# Editing a minibinder against RimM

The target was ribosome maturation factor RimM from Sphingomonadales.

Target sequence: MSDRSVTLAVIIGAHGVTGEVRLKLFTDGVDSLKAHKRFNDGALTLKSVRDGPNGAIARFAEIADRTAAERVRGTELTVPRDALPPLAEGEYYHADLIGLPAVSTEGEALGSVVAVENFGAGDVIEIERPTGKRFMVPMFAVPEWGERVVIDAAFVE

Starting binder: SEEEEEEEDEEEREELRRRLRMRERLKRRYEEIRRKVTDSETREQLEKFLEKLDAAIRKYRRELAR

All structures, and every verdict on whether binding rose, fell or held, came from computation rather than measurement.

## Helix 2 and the target's loops

The first mutant was L53I+A56T, in binder helix 2. L53 grazed target F119 and A121, and A56 grazed target F119 and G120. The edits appeared to leave predicted binding unchanged, so the starting binder remained the working design. I53 sat more closely against its partners, while T56 stayed peripheral.

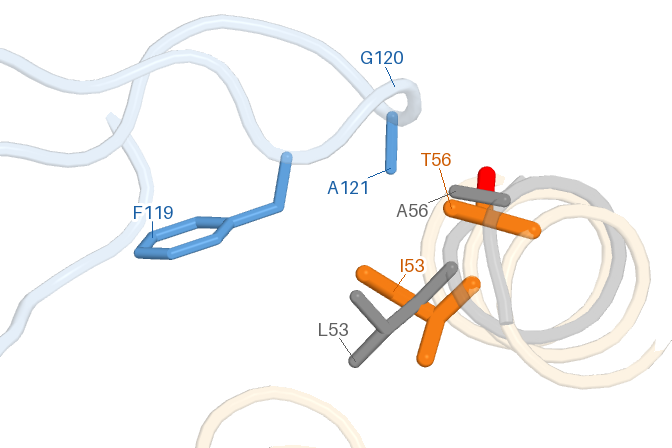
L53I+A56T beside target F119, G120 and A121, with old side chains gray, new ones orange and target residues blue. Each close-up shows one of several predicted models, with close polar atoms joined by dashes; only those that persist from model to model count as bonds in the text.

In E12K+T42Y, E12 of helix 1 had brushed target H15, R22, P53 and N54, and T42 of helix 2 had rested on target F155. The predicted outcome was a decline. No reliable binding arrangement emerged, leaving the cause uncertain, though lysine near an arginine or an oversized tyrosine could have contributed.

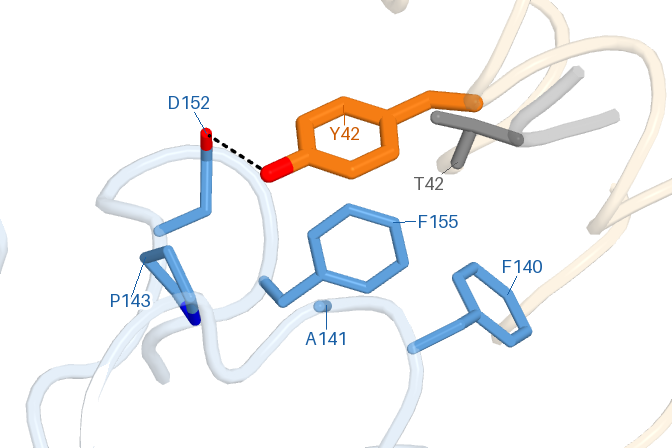
T42Y near target F140, A141 and F155.

A56S+K59R changed the alanine near target F119 and G120, along with a helix 2 lysine lacking steady contact. It was predicted to enhance affinity and became the working design. S56 hydrogen-bonded to the backbone of target F119, and binder Y60 to that of target P53, while R59 remained unengaged. These bonds plausibly helped, although neither edit was tested alone.

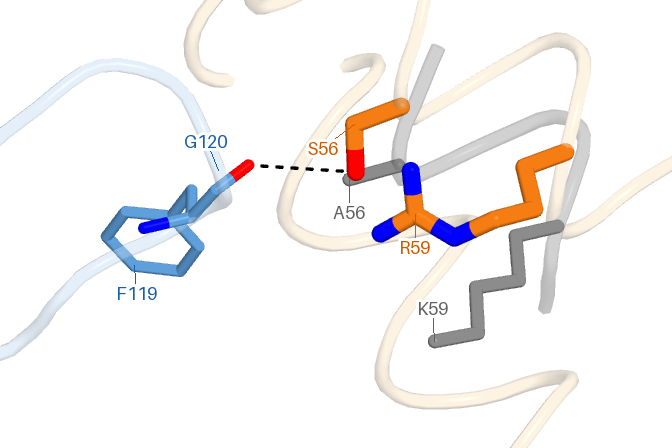
A56S+K59R with target F119 and G120.

## Helix 1 beside target P53 and N54

L16W+M22F enlarged two helix 1 residues. L16 lay against target P53 and N54, with a backbone hydrogen bond to N54, and M22 touched target F119. Against the working design, the mutant was predicted to be worse. F22 additionally reached target M136, displacing the contact from binder L26, but W16 kept only P53. Binder E12 and R19 also lost hydrogen bonds to N54, suggesting that added bulk disturbed this loop.

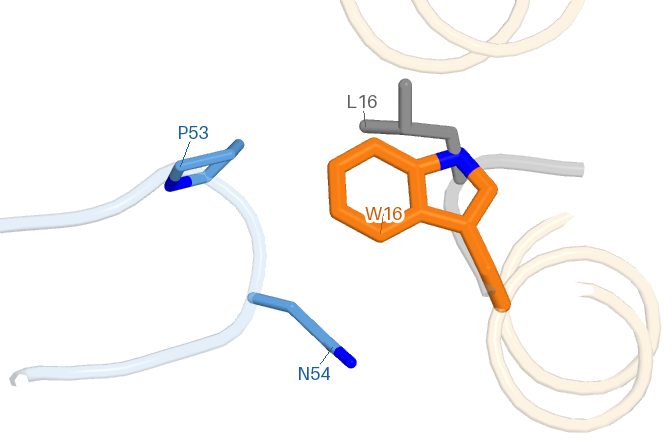
L16W beside target P53 and N54.

E12M+K52Y replaced E12, which had a backbone hydrogen bond to target N54, and K52 of helix 2, which leaned on target A121. Modelled binding was far weaker. M12 lay against P53 and N54, and Y52 retained A121, but binder S56 lost its hydrogen bond and F49 left target P138. Helix 2 may have been unseated.

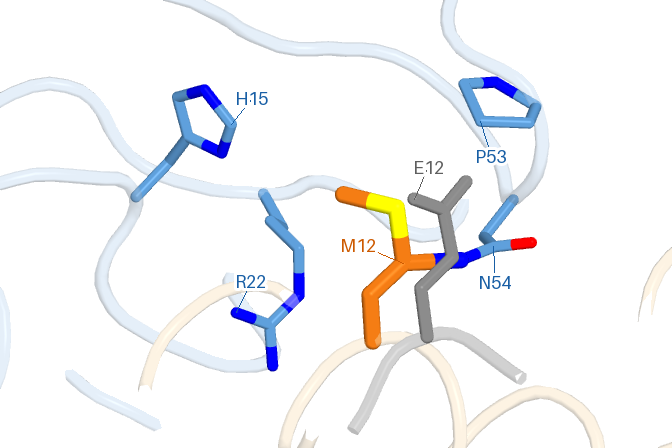
E12M near target H15, R22, P53 and N54.

L16W+Q45Y revisited the leucine at target P53 and N54 and changed Q45, which met target F140 from helix 2. The pair appeared to impair predicted binding. Y45 kept F140, whereas W16 again gave up N54. Recurring with a different partner edit, this loss suggested that tryptophan fitted the loop poorly.

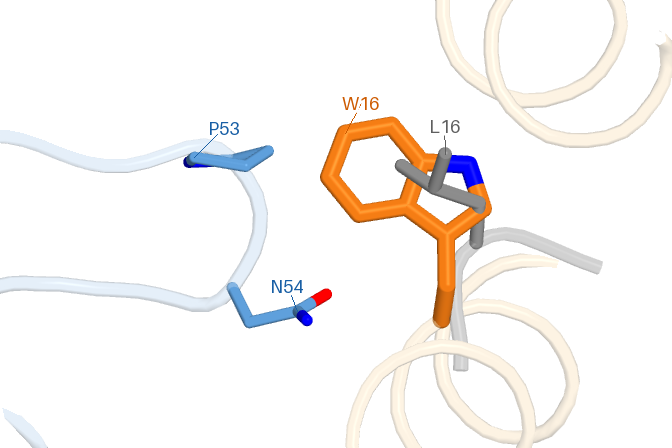
L16W with target P53 and N54.

In E12D+E15A, two glutamates contacting target N54 were shortened. No real change in binding was predicted, and the working design stayed. D12 and A15 met target P53 instead. Binder L16 and R19 left N54, but R18 hydrogen-bonded to it, so the rearranged contacts may have compensated for one another.

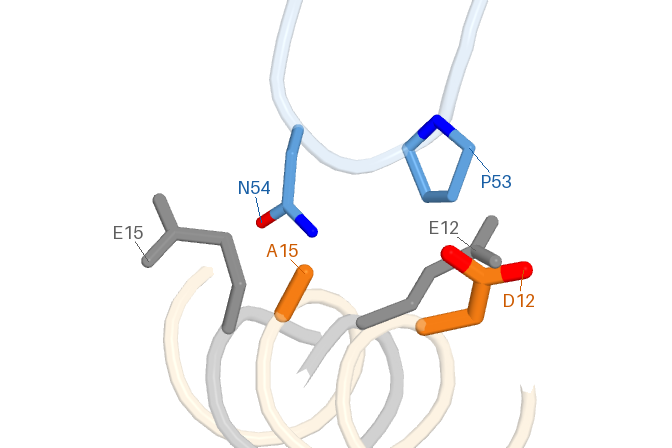
E12D+E15A beside target P53 and N54.

E15W+L53Y placed aromatics where E15 touched target N54 and L53 skimmed target F119 and A121. It was predicted to lower affinity sharply. The binder could not be placed with confidence, so crowding by either ring was only a possible explanation.

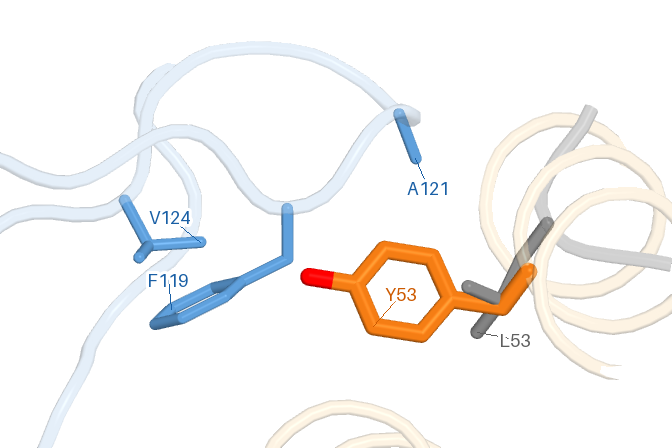
L53Y near target F119, A121 and V124.

## The hydrophobic patch around target M136 and P138

E3D+Y30F lay in helix 1. E3 had no lasting contact, while Y30 rested on target P138 and hydrogen-bonded to the backbone of target M136. The prediction favored this mutant, which became the working design. D3 remained free, and F30, lacking the hydroxyl, nestled against both M136 and P138. A nonpolar ring probably suited this patch, though its contribution was not isolated.

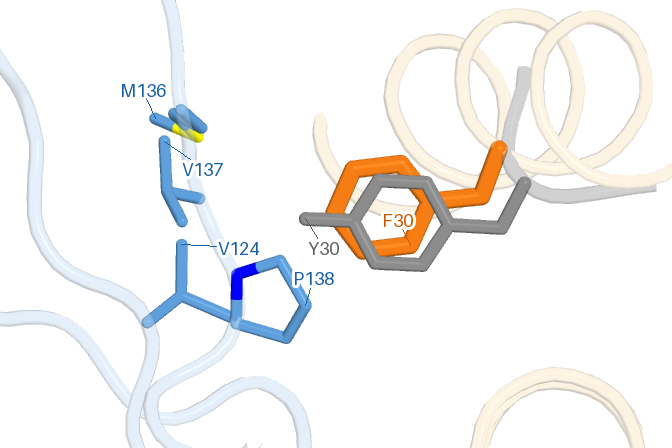
Y30F among target V124, M136, V137 and P138.

E4A+L26P altered helix 1 where E4 touched target V17 and L26 covered target F119 and M136. Computed binding was weaker than the working design's. A4 lost its contact, and binder E8 and L16 left target G16 and N54, respectively. P26 kept both partners, but proline lacks the amide hydrogen needed within a helix and may have distorted it.

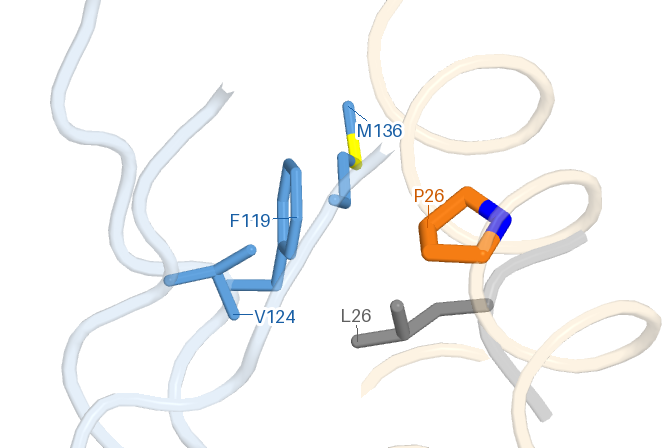
L26P beside target F119, V124 and M136.

L46Q+F49N made two helix 2 residues polar. L46 lay against target F140 and F155, and F49 against target A121, V124, P138 and F140. The edits appeared to impair predicted binding severely. No dependable complex was modelled, probably because amides substituted poorly for the hydrophobic side chains covering this surface.

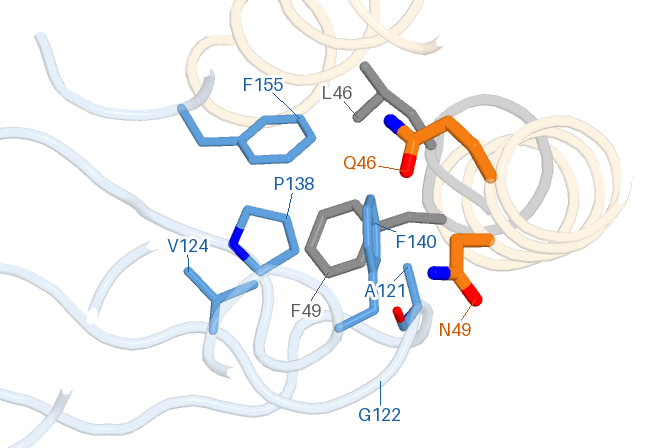
L46Q+F49N near target V124, P138, F140 and F155.

In L26M+K52Y, the old leucine had contacted target F119 and M136, and the lysine target A121. The predicted outcome was a steep decline. M26 exchanged M136 for target V124, and Y52 kept A121. Despite new polar contacts elsewhere, binder R23 and S56 lost their hydrogen bonds to the F119 backbone. Both K52Y mutants thus lost the S56 bond, casting suspicion on the tyrosine.

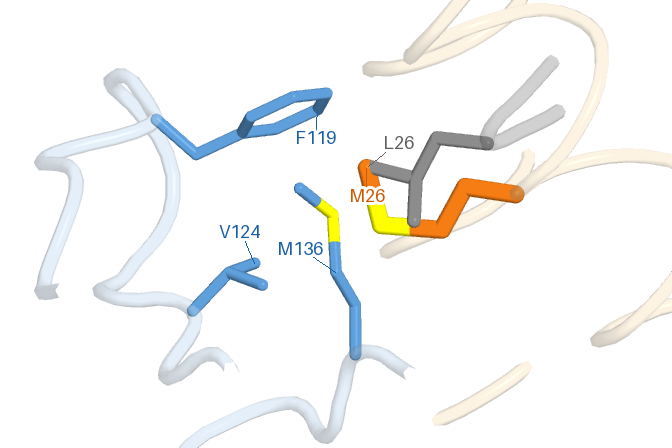
L26M beside target F119, V124 and M136.

## The polar rim and target F140 and F155

E4Q+E11D changed the contact of E4 with target V17 and the salt bridge from E11 of helix 1 to target R66. It was predicted to preserve affinity and was not adopted. Q4 only brushed V17, and the shorter D11 held no steady contact, suggesting that these interactions contributed little.

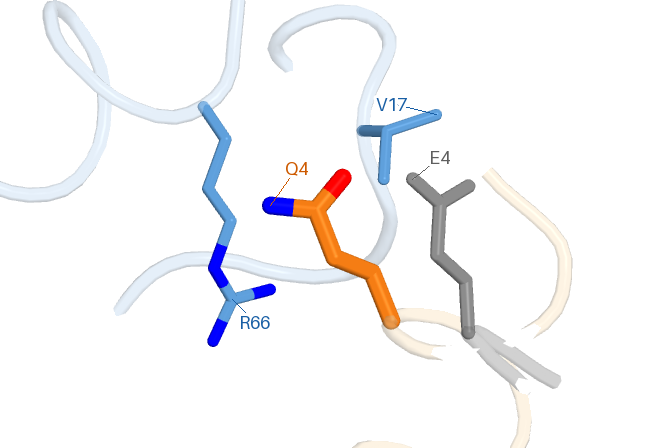
E4Q with target V17 and R66, the old binder overlaid on the new pose.

E12I+M22S replaced E12, with its backbone hydrogen bond to target N54, and M22, by then only lightly touching target F119 and M136. Relative to the working design, the prediction was worse. I12 skimmed target R22 and N54 without the bond, and S22 skimmed only F119. Lost hydrophobic cover or the poorer helix propensity of the new residues might have mattered.

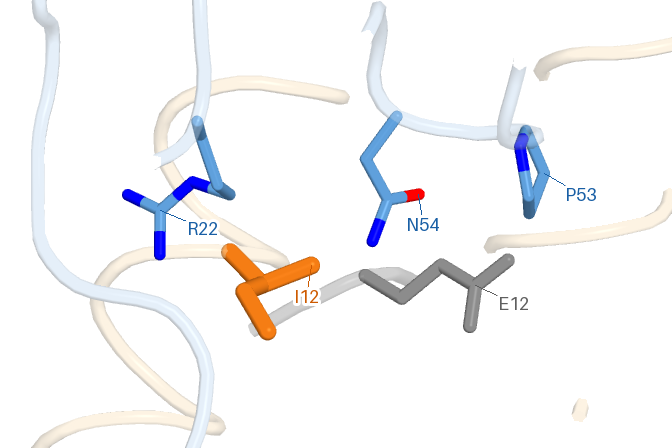
E12I near target R22, P53 and N54.

R29L+L46M changed R29 of helix 1, salt-bridged to target E157, and L46, seated against target F140 and F155. The mutant was expected to bind far more weakly. M46 kept both partners, but L29 merely grazed target M136 and E157. The missing charge pair was the likelier cause, although methionine might also have fitted less well.

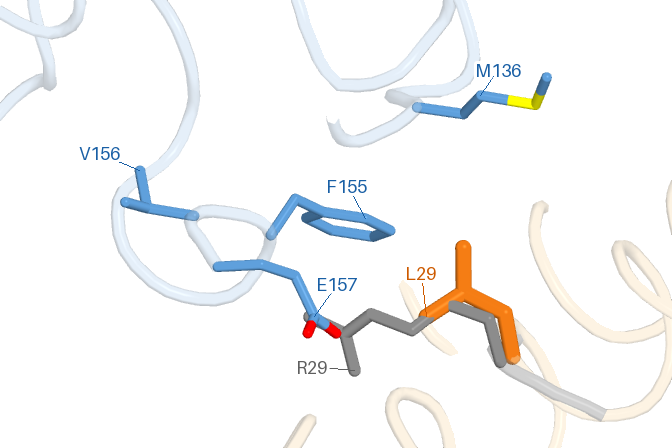
R29L near target M136, F155 and E157.

E4D+Q45P edited the residues touching target V17 and F140, respectively. It appeared to have no effect on predicted binding and was set aside. D4 loosened its contact, while P45 retained F140. Proline was perhaps tolerated because this position lay near the start of helix 2.

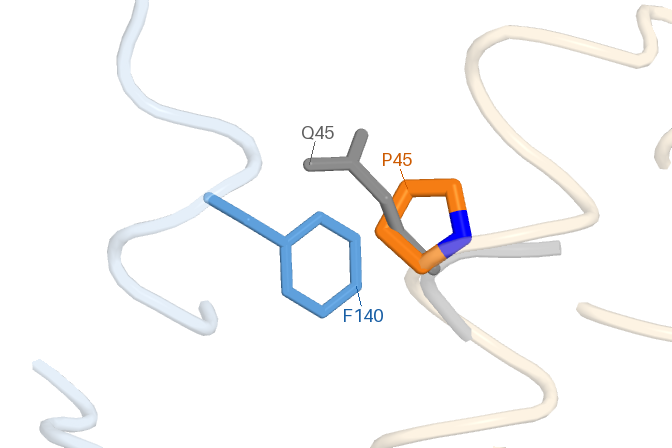
Q45P beside target F140.

F49N+L53V shrank F49, which spanned target A121, V124, P138 and F140, and L53, at the fringe of target F119 and A121. A large decline in binding was predicted. N49 retained only F140 and V53 lost steady contact, though binder R25 gained a salt bridge to target E126. As in the earlier F49N mutant, removing the ring probably left the hydrophobic patch poorly covered.

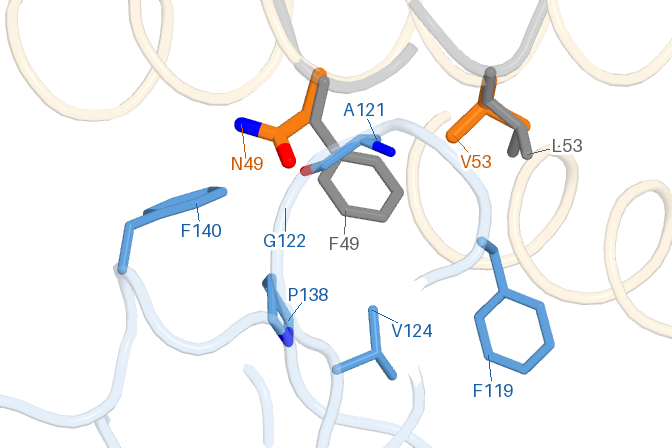
F49N+L53V near target F119, V124, P138 and F140.

R19G+T42L replaced R19 of helix 1, which touched target N54 and hydrogen-bonded to its backbone, and T42, which touched target F155. It was predicted to enhance affinity and became the working design. L42 reached target F140 and A141 as well as F155. G19 scarcely met N54 and binder E12 lost its bond there, but binder E15 gained a salt bridge to target R22. Broader hydrophobic contact and the new charge pair could each have helped.

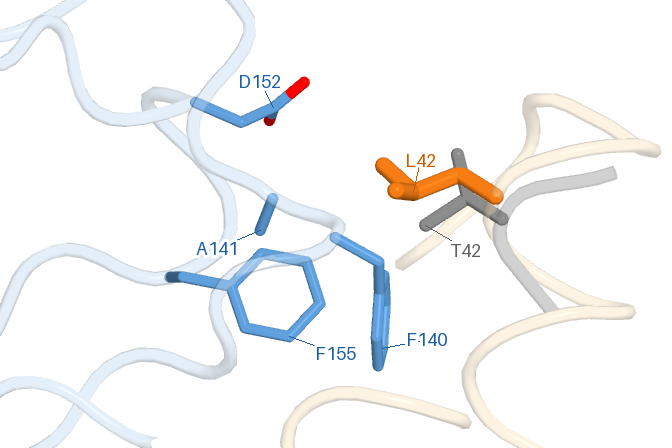
T42L among target F140, A141, D152 and F155.

E7I+E11R changed E7, a helix 1 residue without steady contact, and E11, salt-bridged to target R66. The prediction was about equal to the working design, which was retained. Neither new residue engaged the target, and binder E8 left target G16, again suggesting that this end of the helix mattered little.

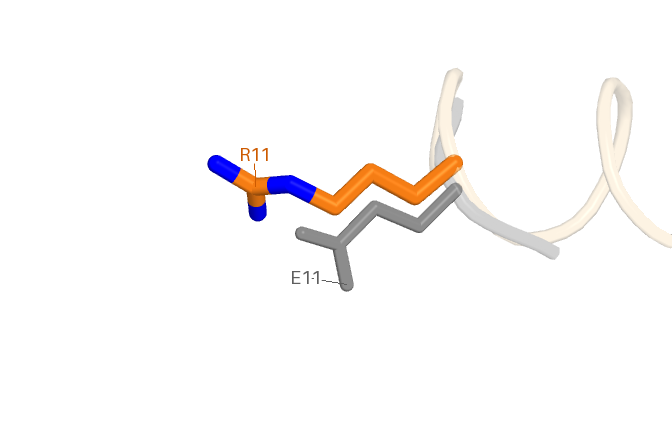
E11R, with the old binder overlaid on the new pose and no target residue close enough to draw.

## What the target wants from a binder

The best design carried E3D, R19G, Y30F, T42L, A56S and K59R. Its interface was confidently modelled, and its predicted binding was far better than the starting binder's.

Final binder: SEDEEEEEDEEEREELRRGLRMRERLKRRFEEIRRKVTDSELREQLEKFLEKLDASIRRYRRELAR

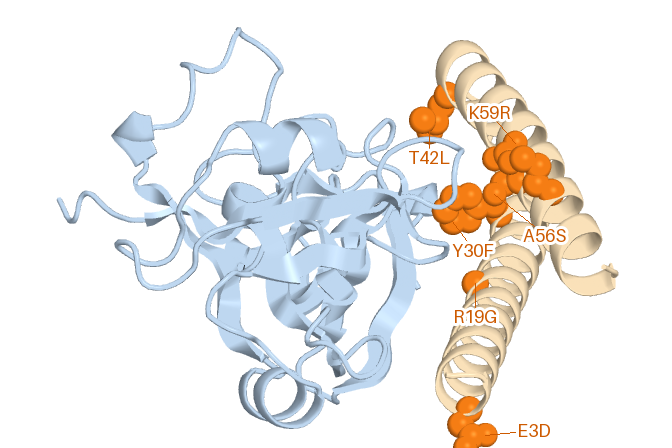
The final complex, with the target pale blue, the binder pale orange and side chains differing from the start as orange spheres.

The predictions favored a hydrophobic center: binder F49 over target A121, V124, P138 and F140, F30 against target P138, L26 against target F119 and M136, and L42 and L46 against target F140 and F155. Around it, they favored binder R29 opposite target E157, a small serine at 56 bonding to the target F119 backbone, and leucine at 16 beside target P53. Binder positions 4, 7, 11 and 45 accepted some substitutions with little predicted effect.

Because edits came in pairs, individual assignments remained inferences. With that caution, the predictions argued against polar replacements at binder 46 and 49, removing the charge at 29, proline at 26, and large aromatics at 16 and 52. They also left aromatics at 15, 42 and 53 suspect.